# Editing an antibody Fv against a bacterial DUF1653 protein

The binder covers a patch of strands and adjoining loops on a bacterial DUF1653 domain-containing protein. Tyrosines and leucines lie there among charged side chains, offering both nonpolar surface and hydrogen-bond partners.

Target sequence: MTEPTPAPATPPAPPEPGIYRHFKGALYEVVGTGRHSETEEPLVFYRKLYDDYSFWVRPLADFVAHVTRGEHDGPRFTRLH

Starting Fv: VH: QVQLVQSGAEVKKPGSSVKVSCKASGGIFRYLQLSWVRQAPGQGLEWMGWIHPFARLENYAQKFQGRVIITADESSNTAYMELNSLKSEDTAVYYCAKQGGLSTSKSSTPGPENLDIWGQGTMVTVSS VL: DIVLTQTPLSLPVSLGDQASISCRSSQSVVYSDGDNALHWYLQKPGQSPKLLIYKASNRASGVPDRFSGSGSGTDFTLKISRVEAEDLGVYFCSQDVGFTSITFGAGTKLELK

Structure prediction before any mutation:
Amino acid sequence: MTEPTPAPATPPAPPEPGIYRHFKGALYEVVGTGRHSETEEPLVFYRKLYDDYSFWVRPLADFVAHVTRGEHDGPRFTRLH
Amino acid sequence: QVQLVQSGAEVKKPGSSVKVSCKASGGIFRYLQLSWVRQAPGQGLEWMGWIHPFARLENYAQKFQGRVIITADESSNTAYMELNSLKSEDTAVYYCAKQGGLSTSKSSTPGPENLDIWGQGTMVTVSS
Amino acid sequence: DIVLTQTPLSLPVSLGDQASISCRSSQSVVYSDGDNALHWYLQKPGQSPKLLIYKASNRASGVPDRFSGSGSGTDFTLKISRVEAEDLGVYFCSQDVGFTSITFGAGTKLELK
Repeated sequence: MTEPTPAPATPPAPPEPGIYRHFKGALYEVVGTGRHSETEEPLVFYRKLYDDYSFWVRPLADFVAHVTRGEHDGPRFTRLH
Repeated sequence: QVQLVQSGAEVKKPGSSVKVSCKASGGIFRYLQLSWVRQAPGQGLEWMGWIHPFARLENYAQKFQGRVIITADESSNTAYMELNSLKSEDTAVYYCAKQGGLSTSKSSTPGPENLDIWGQGTMVTVSS
Repeated sequence: DIVLTQTPLSLPVSLGDQASISCRSSQSVVYSDGDNALHWYLQKPGQSPKLLIYKASNRASGVPDRFSGSGSGTDFTLKISRVEAEDLGVYFCSQDVGFTSITFGAGTKLELK
């Protein structure tokens, strides 16, 4: 009997809108998610809560990624509320 | 262009509380991250905590955790610092200060912020 | 917590002297982008502190070019090329790496001999 094929990986859930902390400490507001109009790549729309409060976009997979950097070993962004 | 104007001097008895106000103008209040810093007579600067009204977050120095409450009222563009259970060593000038300042031109990542605008200070005297 | 150690604590000068103030941190105060999270303030007698230098070496608006900051990582220096009377007061370094808290040095009092 052959070993069953592993189920396909569940795609990462879109991050809930809210206030997030980047692992380096800075605060952001996730406004929502969408898709690039030409490539359909899922994207996270978020805003800096410091400096100029500018709007930024990042691929969803990158936003929700796990990061190992220095003593940090955990999510790139953590939802605070 | 942001300006921070604080409430007037206060004389308090030990065991009481004080609530110092910091009214902001010249900016969008809910976007300001505001710190409170105190200075005892002849002493250095001691950070107490900050509030970010838009993010609805506060953070306190461990020394003051449990005794200090920092709040913001967006309708009046005013932040408050309340210090409870006052002791004589709480005699100090209390400052509010805006965390801010632009990254120097070449930073591609968000940087932490300095305290670029300070209020005039509020003298709080705690004596019997 | 990160401890900032300033030396000297008192710096007597004559007007026109060069002055140099050191701030050493107990651990690196470098932001993730490579900038130094180390800032300098001047508090003149009877006034609120004012920002002089941010991110180790950048002069705040209106600060004369006789003020300069240098250093990186853990060792930082503020220099005044020619001290003027308006420069007298207490100089504080501070750090805010990581956005969670702020630490100040104990201060260096620049005063006339």

The structures and all effects on binding are a model's predictions, presumably reasonable but never measured. Binder residues are marked VH or VL and numbered sequentially along each chain; unmarked residues belong to the target.

## VH R56P + VL F99Y

VH R56, in CDR-H2, rests against H81 and hydrogen-bonds to it, while VL F99, in CDR-L3, lies on G25. With VH R56P + VL F99Y, the binder is predicted to hold the target less firmly.

No reliable pose emerges. Proline may strain CDR-H2, but either edit could be responsible. The starting design remains the running best.

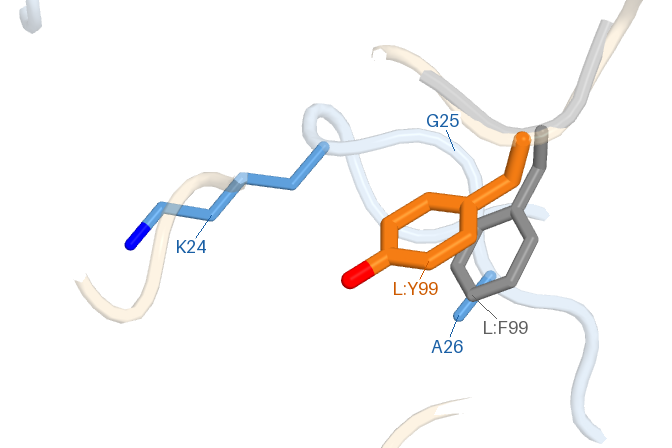
VL F99Y overlaid on the earlier pose near K24, G25 and A26, with the old side chain gray, the new one orange and target residues blue. Here and below, any dashes link polar atoms that lie close in one sampled model; some don't hold up in repeat predictions, and the text doesn't count them.

## VH Y31R

VH Y31, in CDR-H1, hydrogen-bonds to R47 and meets Y53 through packing and a backbone hydrogen bond. The predicted consequence of VH Y31R is greatly strengthened binding.

Arginine keeps both Y53 contacts, and VH F54 now reaches Y53 too. That packing may help, but the contacts hardly explain so large a gain, since arginine puts a positive charge beside R47. The edit is carried forward.

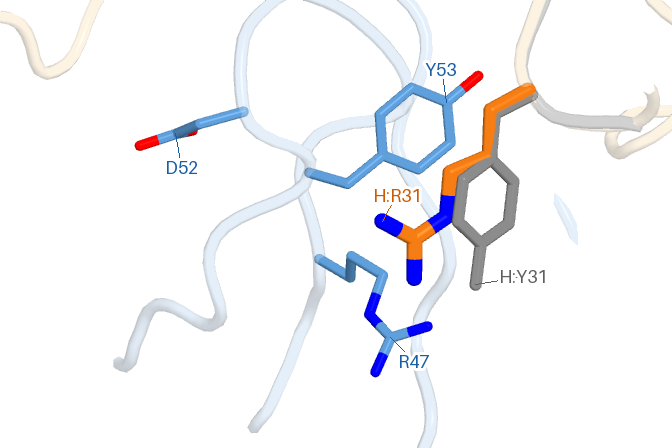
VH Y31R with R47, D52 and Y53.

## VH P110W

VH P110, in CDR-H3, sits against A26. Given VH P110W, modelled binding stays about level.

Tryptophan leans on K24 and Y50 instead, apparently an even trade. The running best keeps proline.

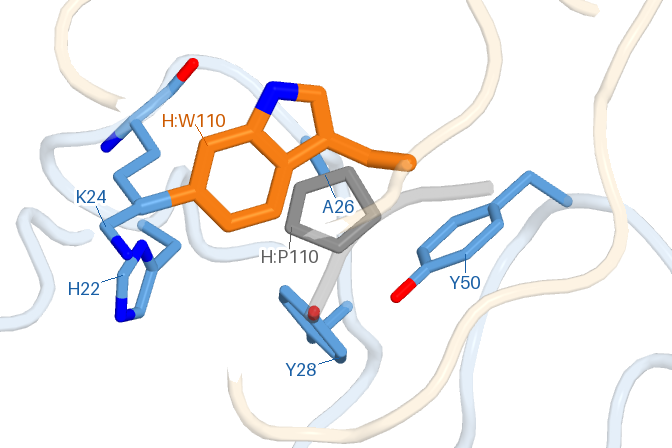
VH P110W with K24, A26 and Y50.

## VH R56H

In the running best, VH R56 only grazes H81. The VH R56H variant, modelled with the target, seems no different as a binder.

Histidine also just brushes H81, and VH L57 loses its contact there. Neither side chain at VH 56 seems to contribute much, and the edit is dropped.

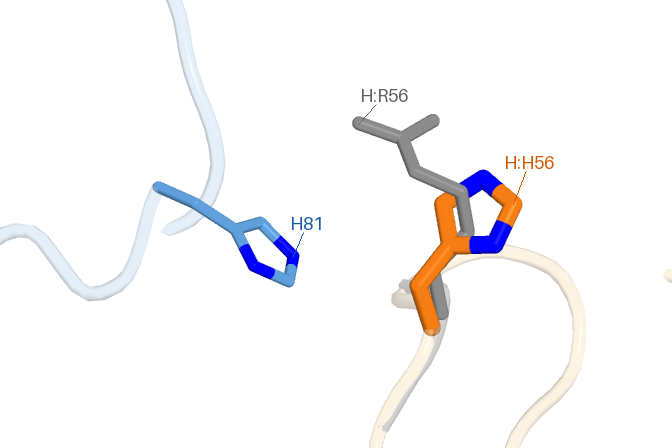
VH R56H beside H81.

## VH P110E + VL F99S

VH P110 and VL F99 cover the neighbors A26 and G25, respectively. With VH P110E + VL F99S, the binder is expected to hold the target about as firmly.

Glutamate lies against K24, serine still meets G25, and VH L57 slips off H81. Contact with G25 apparently needs no aromatic ring. Neither edit is kept.

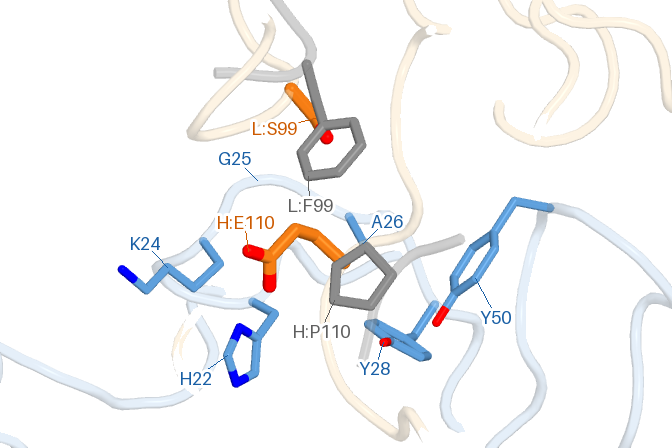
VH P110E + VL F99S with K24, G25 and A26.

## VH G101Y + VH S108D

In CDR-H3, VH G101 skims D51 and VH S108 has no lasting target contact. The computed consequence of VH G101Y + VH S108D is strengthened binding.

Tyrosine settles against Y50 and D51. Aspartate forms a salt bridge with R58, a hydrogen bond to Y46 and backbone hydrogen bonds with Y28 and Y50, and it packs against Y46 and W56. Engaging two nearly idle positions probably explains the gain, though their shares are unknown. Both edits join the running best.

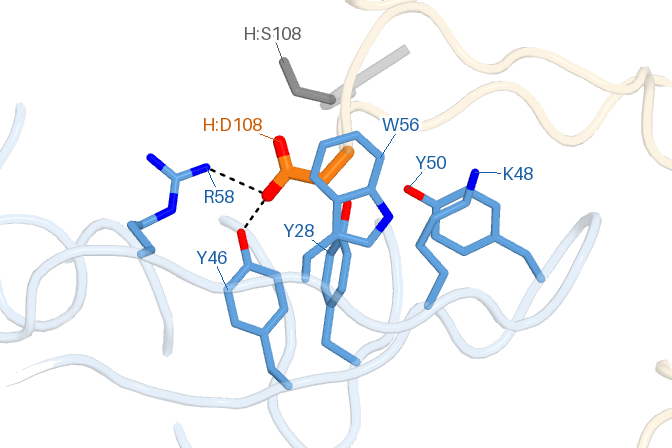
VH S108D with Y28, Y46, Y50, W56 and R58.

## VH A55L + VH D108Y

VH A55 makes a backbone hydrogen bond with H81, and VH D108 holds the polar network around Y46 and R58. Given VH A55L + VH D108Y, predicted binding drops sharply.

The variant has no dependable pose. Both replacements are bulkier, so crowding at either site is plausible. Both are discarded.

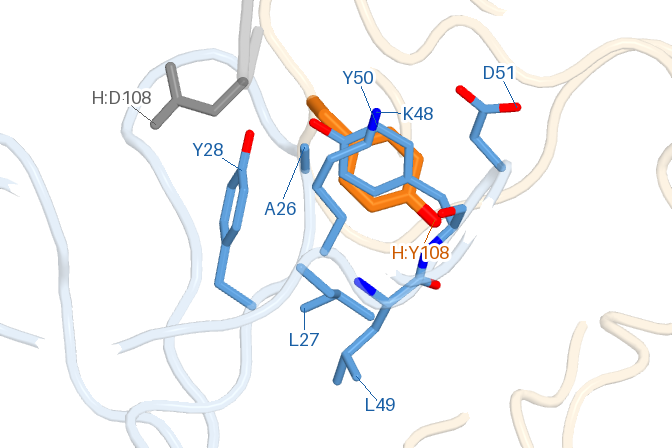
VH D108Y overlaid on the earlier pose near Y28, K48 and Y50.

## VH D108I

VH D108, which pairs with R58 and touches Y28, Y46, Y50 and W56, now changes alone. The modelled VH D108I variant seems to bind about as well.

Isoleucine nestles against H22, Y28 and F77. VL F99 gains K24, while VH F54 leaves E29 and VH P110 leaves A26. Nonpolar packing seemingly offsets the lost polar bonds, suggesting that the salt bridge is replaceable. The running best keeps aspartate.

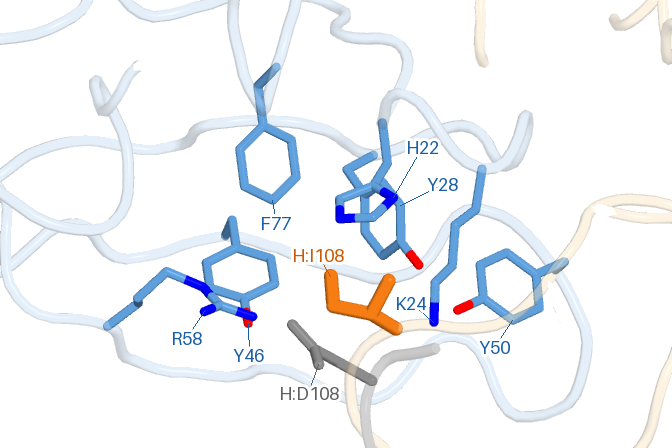
VH D108I with H22, Y28, R58 and F77.

## VH L57V + VH T109V

VH L57 lies against L27 and L80, and VH T109 has a backbone hydrogen bond with Y50. With VH L57V + VH T109V, the binder is predicted to hold on about as firmly.

VH V57 still reaches both leucines, whereas VH V109 only brushes Y28 and Y50. New packing of VH D108 against K48 may offset the lost bond. Neither edit is kept.

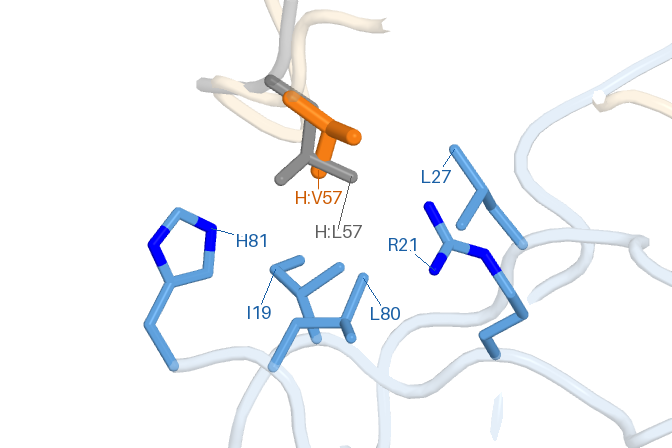
VH L57V with L27, L80 and H81.

## VH S103G + VL G98A

VH S103 grazes D51, and VL G98 is at the margin of K24 and G25. The expected consequence of VH S103G + VL G98A is roughly preserved binding.

Neither new residue makes steady contact, so there was probably little to lose. The running best stands.

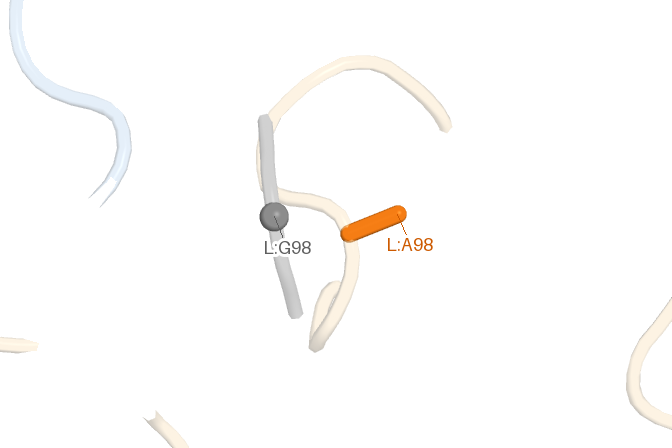
VL G98A with the old binder overlaid on the new pose and no target residue near enough to draw.

## VH F54Y + VH S107P

VH F54 rests on E29, L49 and Y53, while VH S107 scarcely reaches K48 and W56. Given VH F54Y + VH S107P, computed binding rises.

Tyrosine keeps the ring's packing and adds hydrogen bonds to E29 and R47, as its hydroxyl allows. Proline fits against the aromatic Y28, Y46 and W56 and may stiffen CDR-H3. VH K106 gains W56 and VL F99 gains K24, although VH D108 gives up W56 and its bonds to Y46 and Y50. Either edit could drive the gain, and both are carried forward.

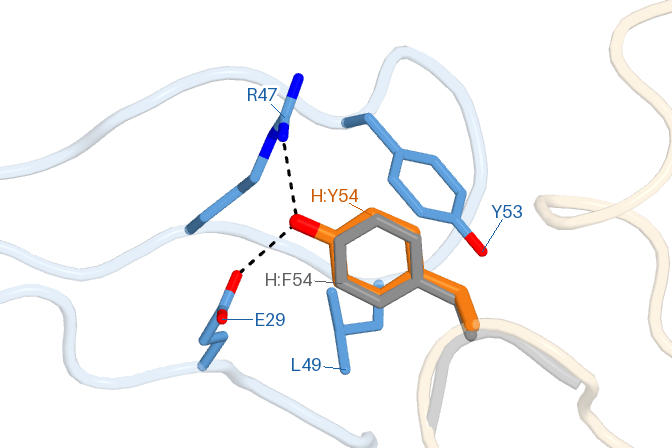
VH F54Y with E29, R47, L49 and Y53.

## VH R31F + VH H52L

VH R31 lies on Y53 near R47. VH H52 touches L27 and hydrogen-bonds to Y53 and the L49 backbone. With VH R31F + VH H52L, the modelled binder holds the target far less firmly.

Phenylalanine keeps the Y53 contacts, but leucine only skims histidine's former partners. Its side chain cannot hydrogen-bond, a likely cost, though losing arginine may also matter. Both edits are discarded.

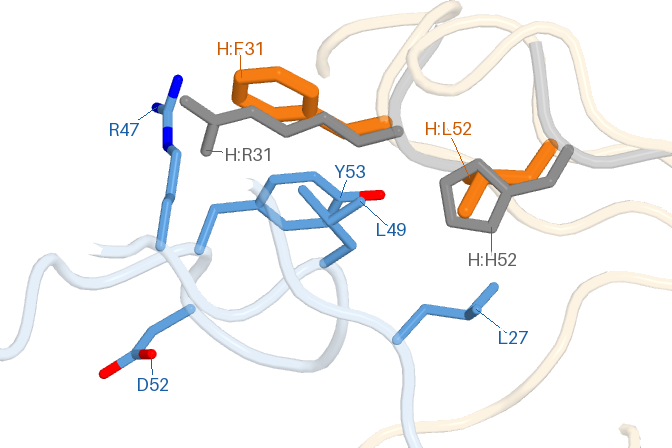
VH R31F + VH H52L with L27, R47, L49 and Y53.

## VH L57V + VH S105G

VH L57 now touches L27, L80 and H81, and VH S105 has a backbone hydrogen bond with K48. The predicted consequence of VH L57V + VH S105G is essentially unchanged binding.

Valine loses H81 but keeps both leucines, and VL S32 picks up K24. Glycine retains the K48 bond, presumably because it needs only the binder's backbone. Neither edit is adopted.

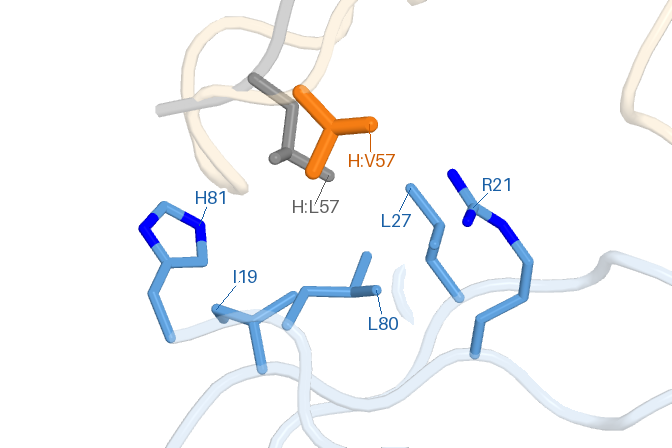
VH L57V with I19, L27, L80 and H81.

## VH S105G + VH P110W

VH S105 bonds to K48, while VH P110 now only brushes K24 and A26. Given VH S105G + VH P110W, expected binding stays about level.

The K48 bond survives, and tryptophan spreads over G25, A26 and Y50. Added bulk here again seems to bring little, and the running best is unchanged.

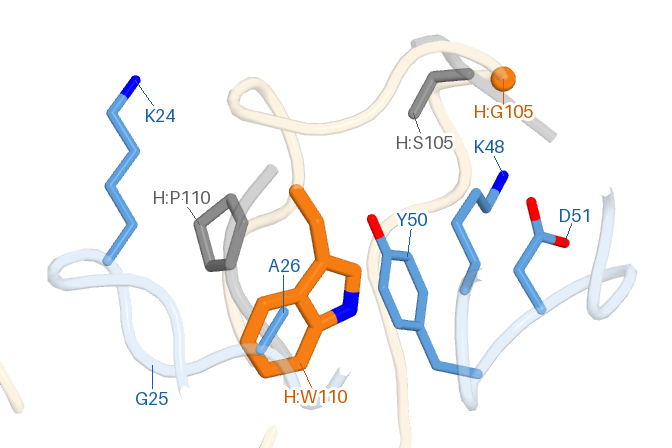
VH S105G + VH P110W with G25, A26, K48 and Y50.

## VH R31Y + VH P107S

These edits restore starting residues where VH R31 meets Y53 and VH P107 meets Y28, Y46 and W56. Modelled in the complex, the VH R31Y + VH P107S variant seems a far weaker binder.

Tyrosine hydrogen-bonds to R47 and lies against R47, L49 and Y53, but serine finds no steady partner. VH H52 loses its Y53 bond, and VH Y54 loses its R47 bond and Y53 packing. These losses apparently outweigh new contacts of VH Y101 with A26 and of VH T109 with H22 and Y28. Neither reversion is kept.

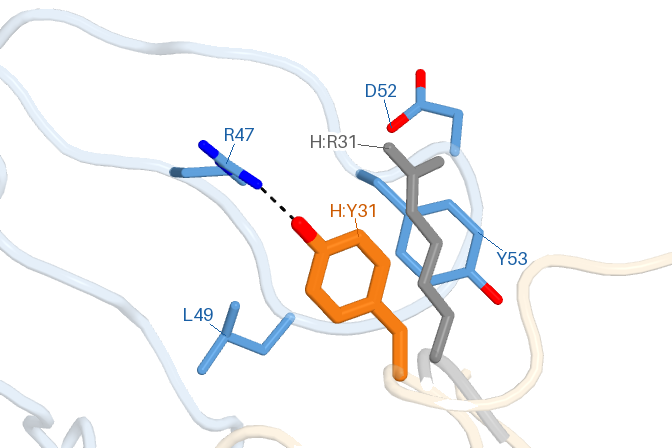
VH R31Y with R47, L49 and Y53.

## VH A55P

VH A55 touches I19 and keeps its backbone hydrogen bond with H81. With VH A55P, the binder is predicted to hold the target much less firmly.

No trustworthy pose is available. Proline restricts the backbone and lacks an amide hydrogen, so it may distort this stretch of CDR-H2. Alanine stays.

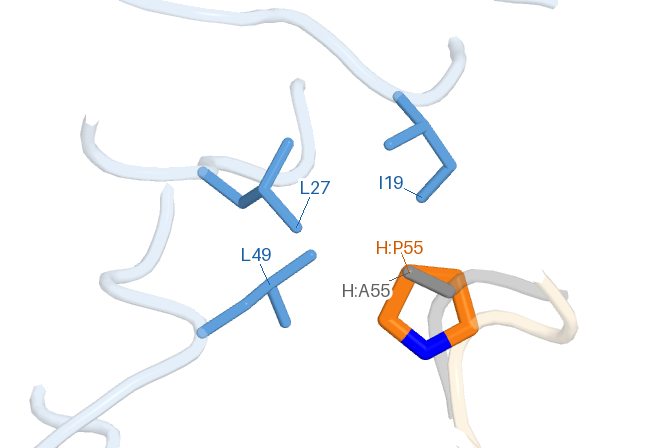
VH A55P overlaid on the earlier pose near I19, L27 and L49.

## What the predictions favor

The overall best design carries VH Y31R + VH F54Y + VH G101Y + VH S107P + VH S108D. Its interface is confidently modelled, and its predicted binding is far stronger than at the start.

Final Fv: VH: QVQLVQSGAEVKKPGSSVKVSCKASGGIFRRLQLSWVRQAPGQGLEWMGWIHPYARLENYAQKFQGRVIITADESSNTAYMELNSLKSEDTAVYYCAKQGYLSTSKPDTPGPENLDIWGQGTMVTVSS VL: DIVLTQTPLSLPVSLGDQASISCRSSQSVVYSDGDNALHWYLQKPGQSPKLLIYKASNRASGVPDRFSGSGSGTDFTLKISRVEAEDLGVYFCSQDVGFTSITFGAGTKLELK

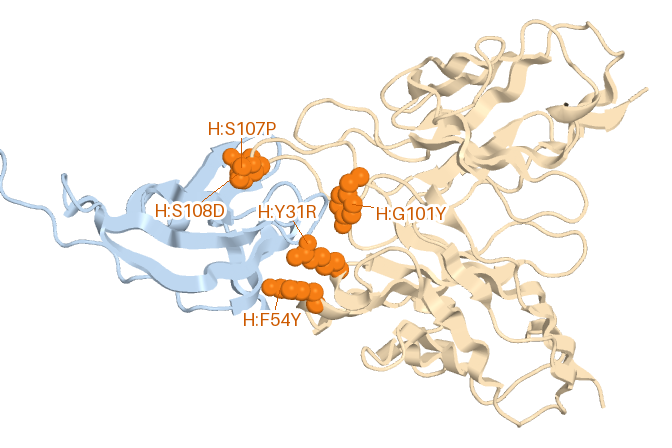
The final complex, with the target pale blue, the binder pale orange and the changed side chains as orange spheres.

VH carries most of the interface. Around E29, R47, L49 and Y53, the predictions favor a hydrogen-bonding histidine at VH 52, tyrosine at VH 54 and, despite the nearby like charge, arginine over tyrosine at VH 31. A small alanine suits VH 55, and either leucine or valine at VH 57 covers L27 and L80.

In CDR-H3, they favor tyrosine at VH 101 against Y50 and proline at VH 107 against Y28, Y46 and W56, though neither edit is tested alone. VH 108 accepts aspartate facing R58 or isoleucine packing nearby, while VH 104 and VH 105 contribute backbone hydrogen bonds. Extra bulk at VH 110 brings no predicted gain.

The clearest edit to avoid is VH A55P. The predictions also disfavor, as pairs, bulky residues at VH 55 and VH 108, VH R56P + VL F99Y, and an aromatic residue at VH 31 combined with loss of VH H52 or VH P107.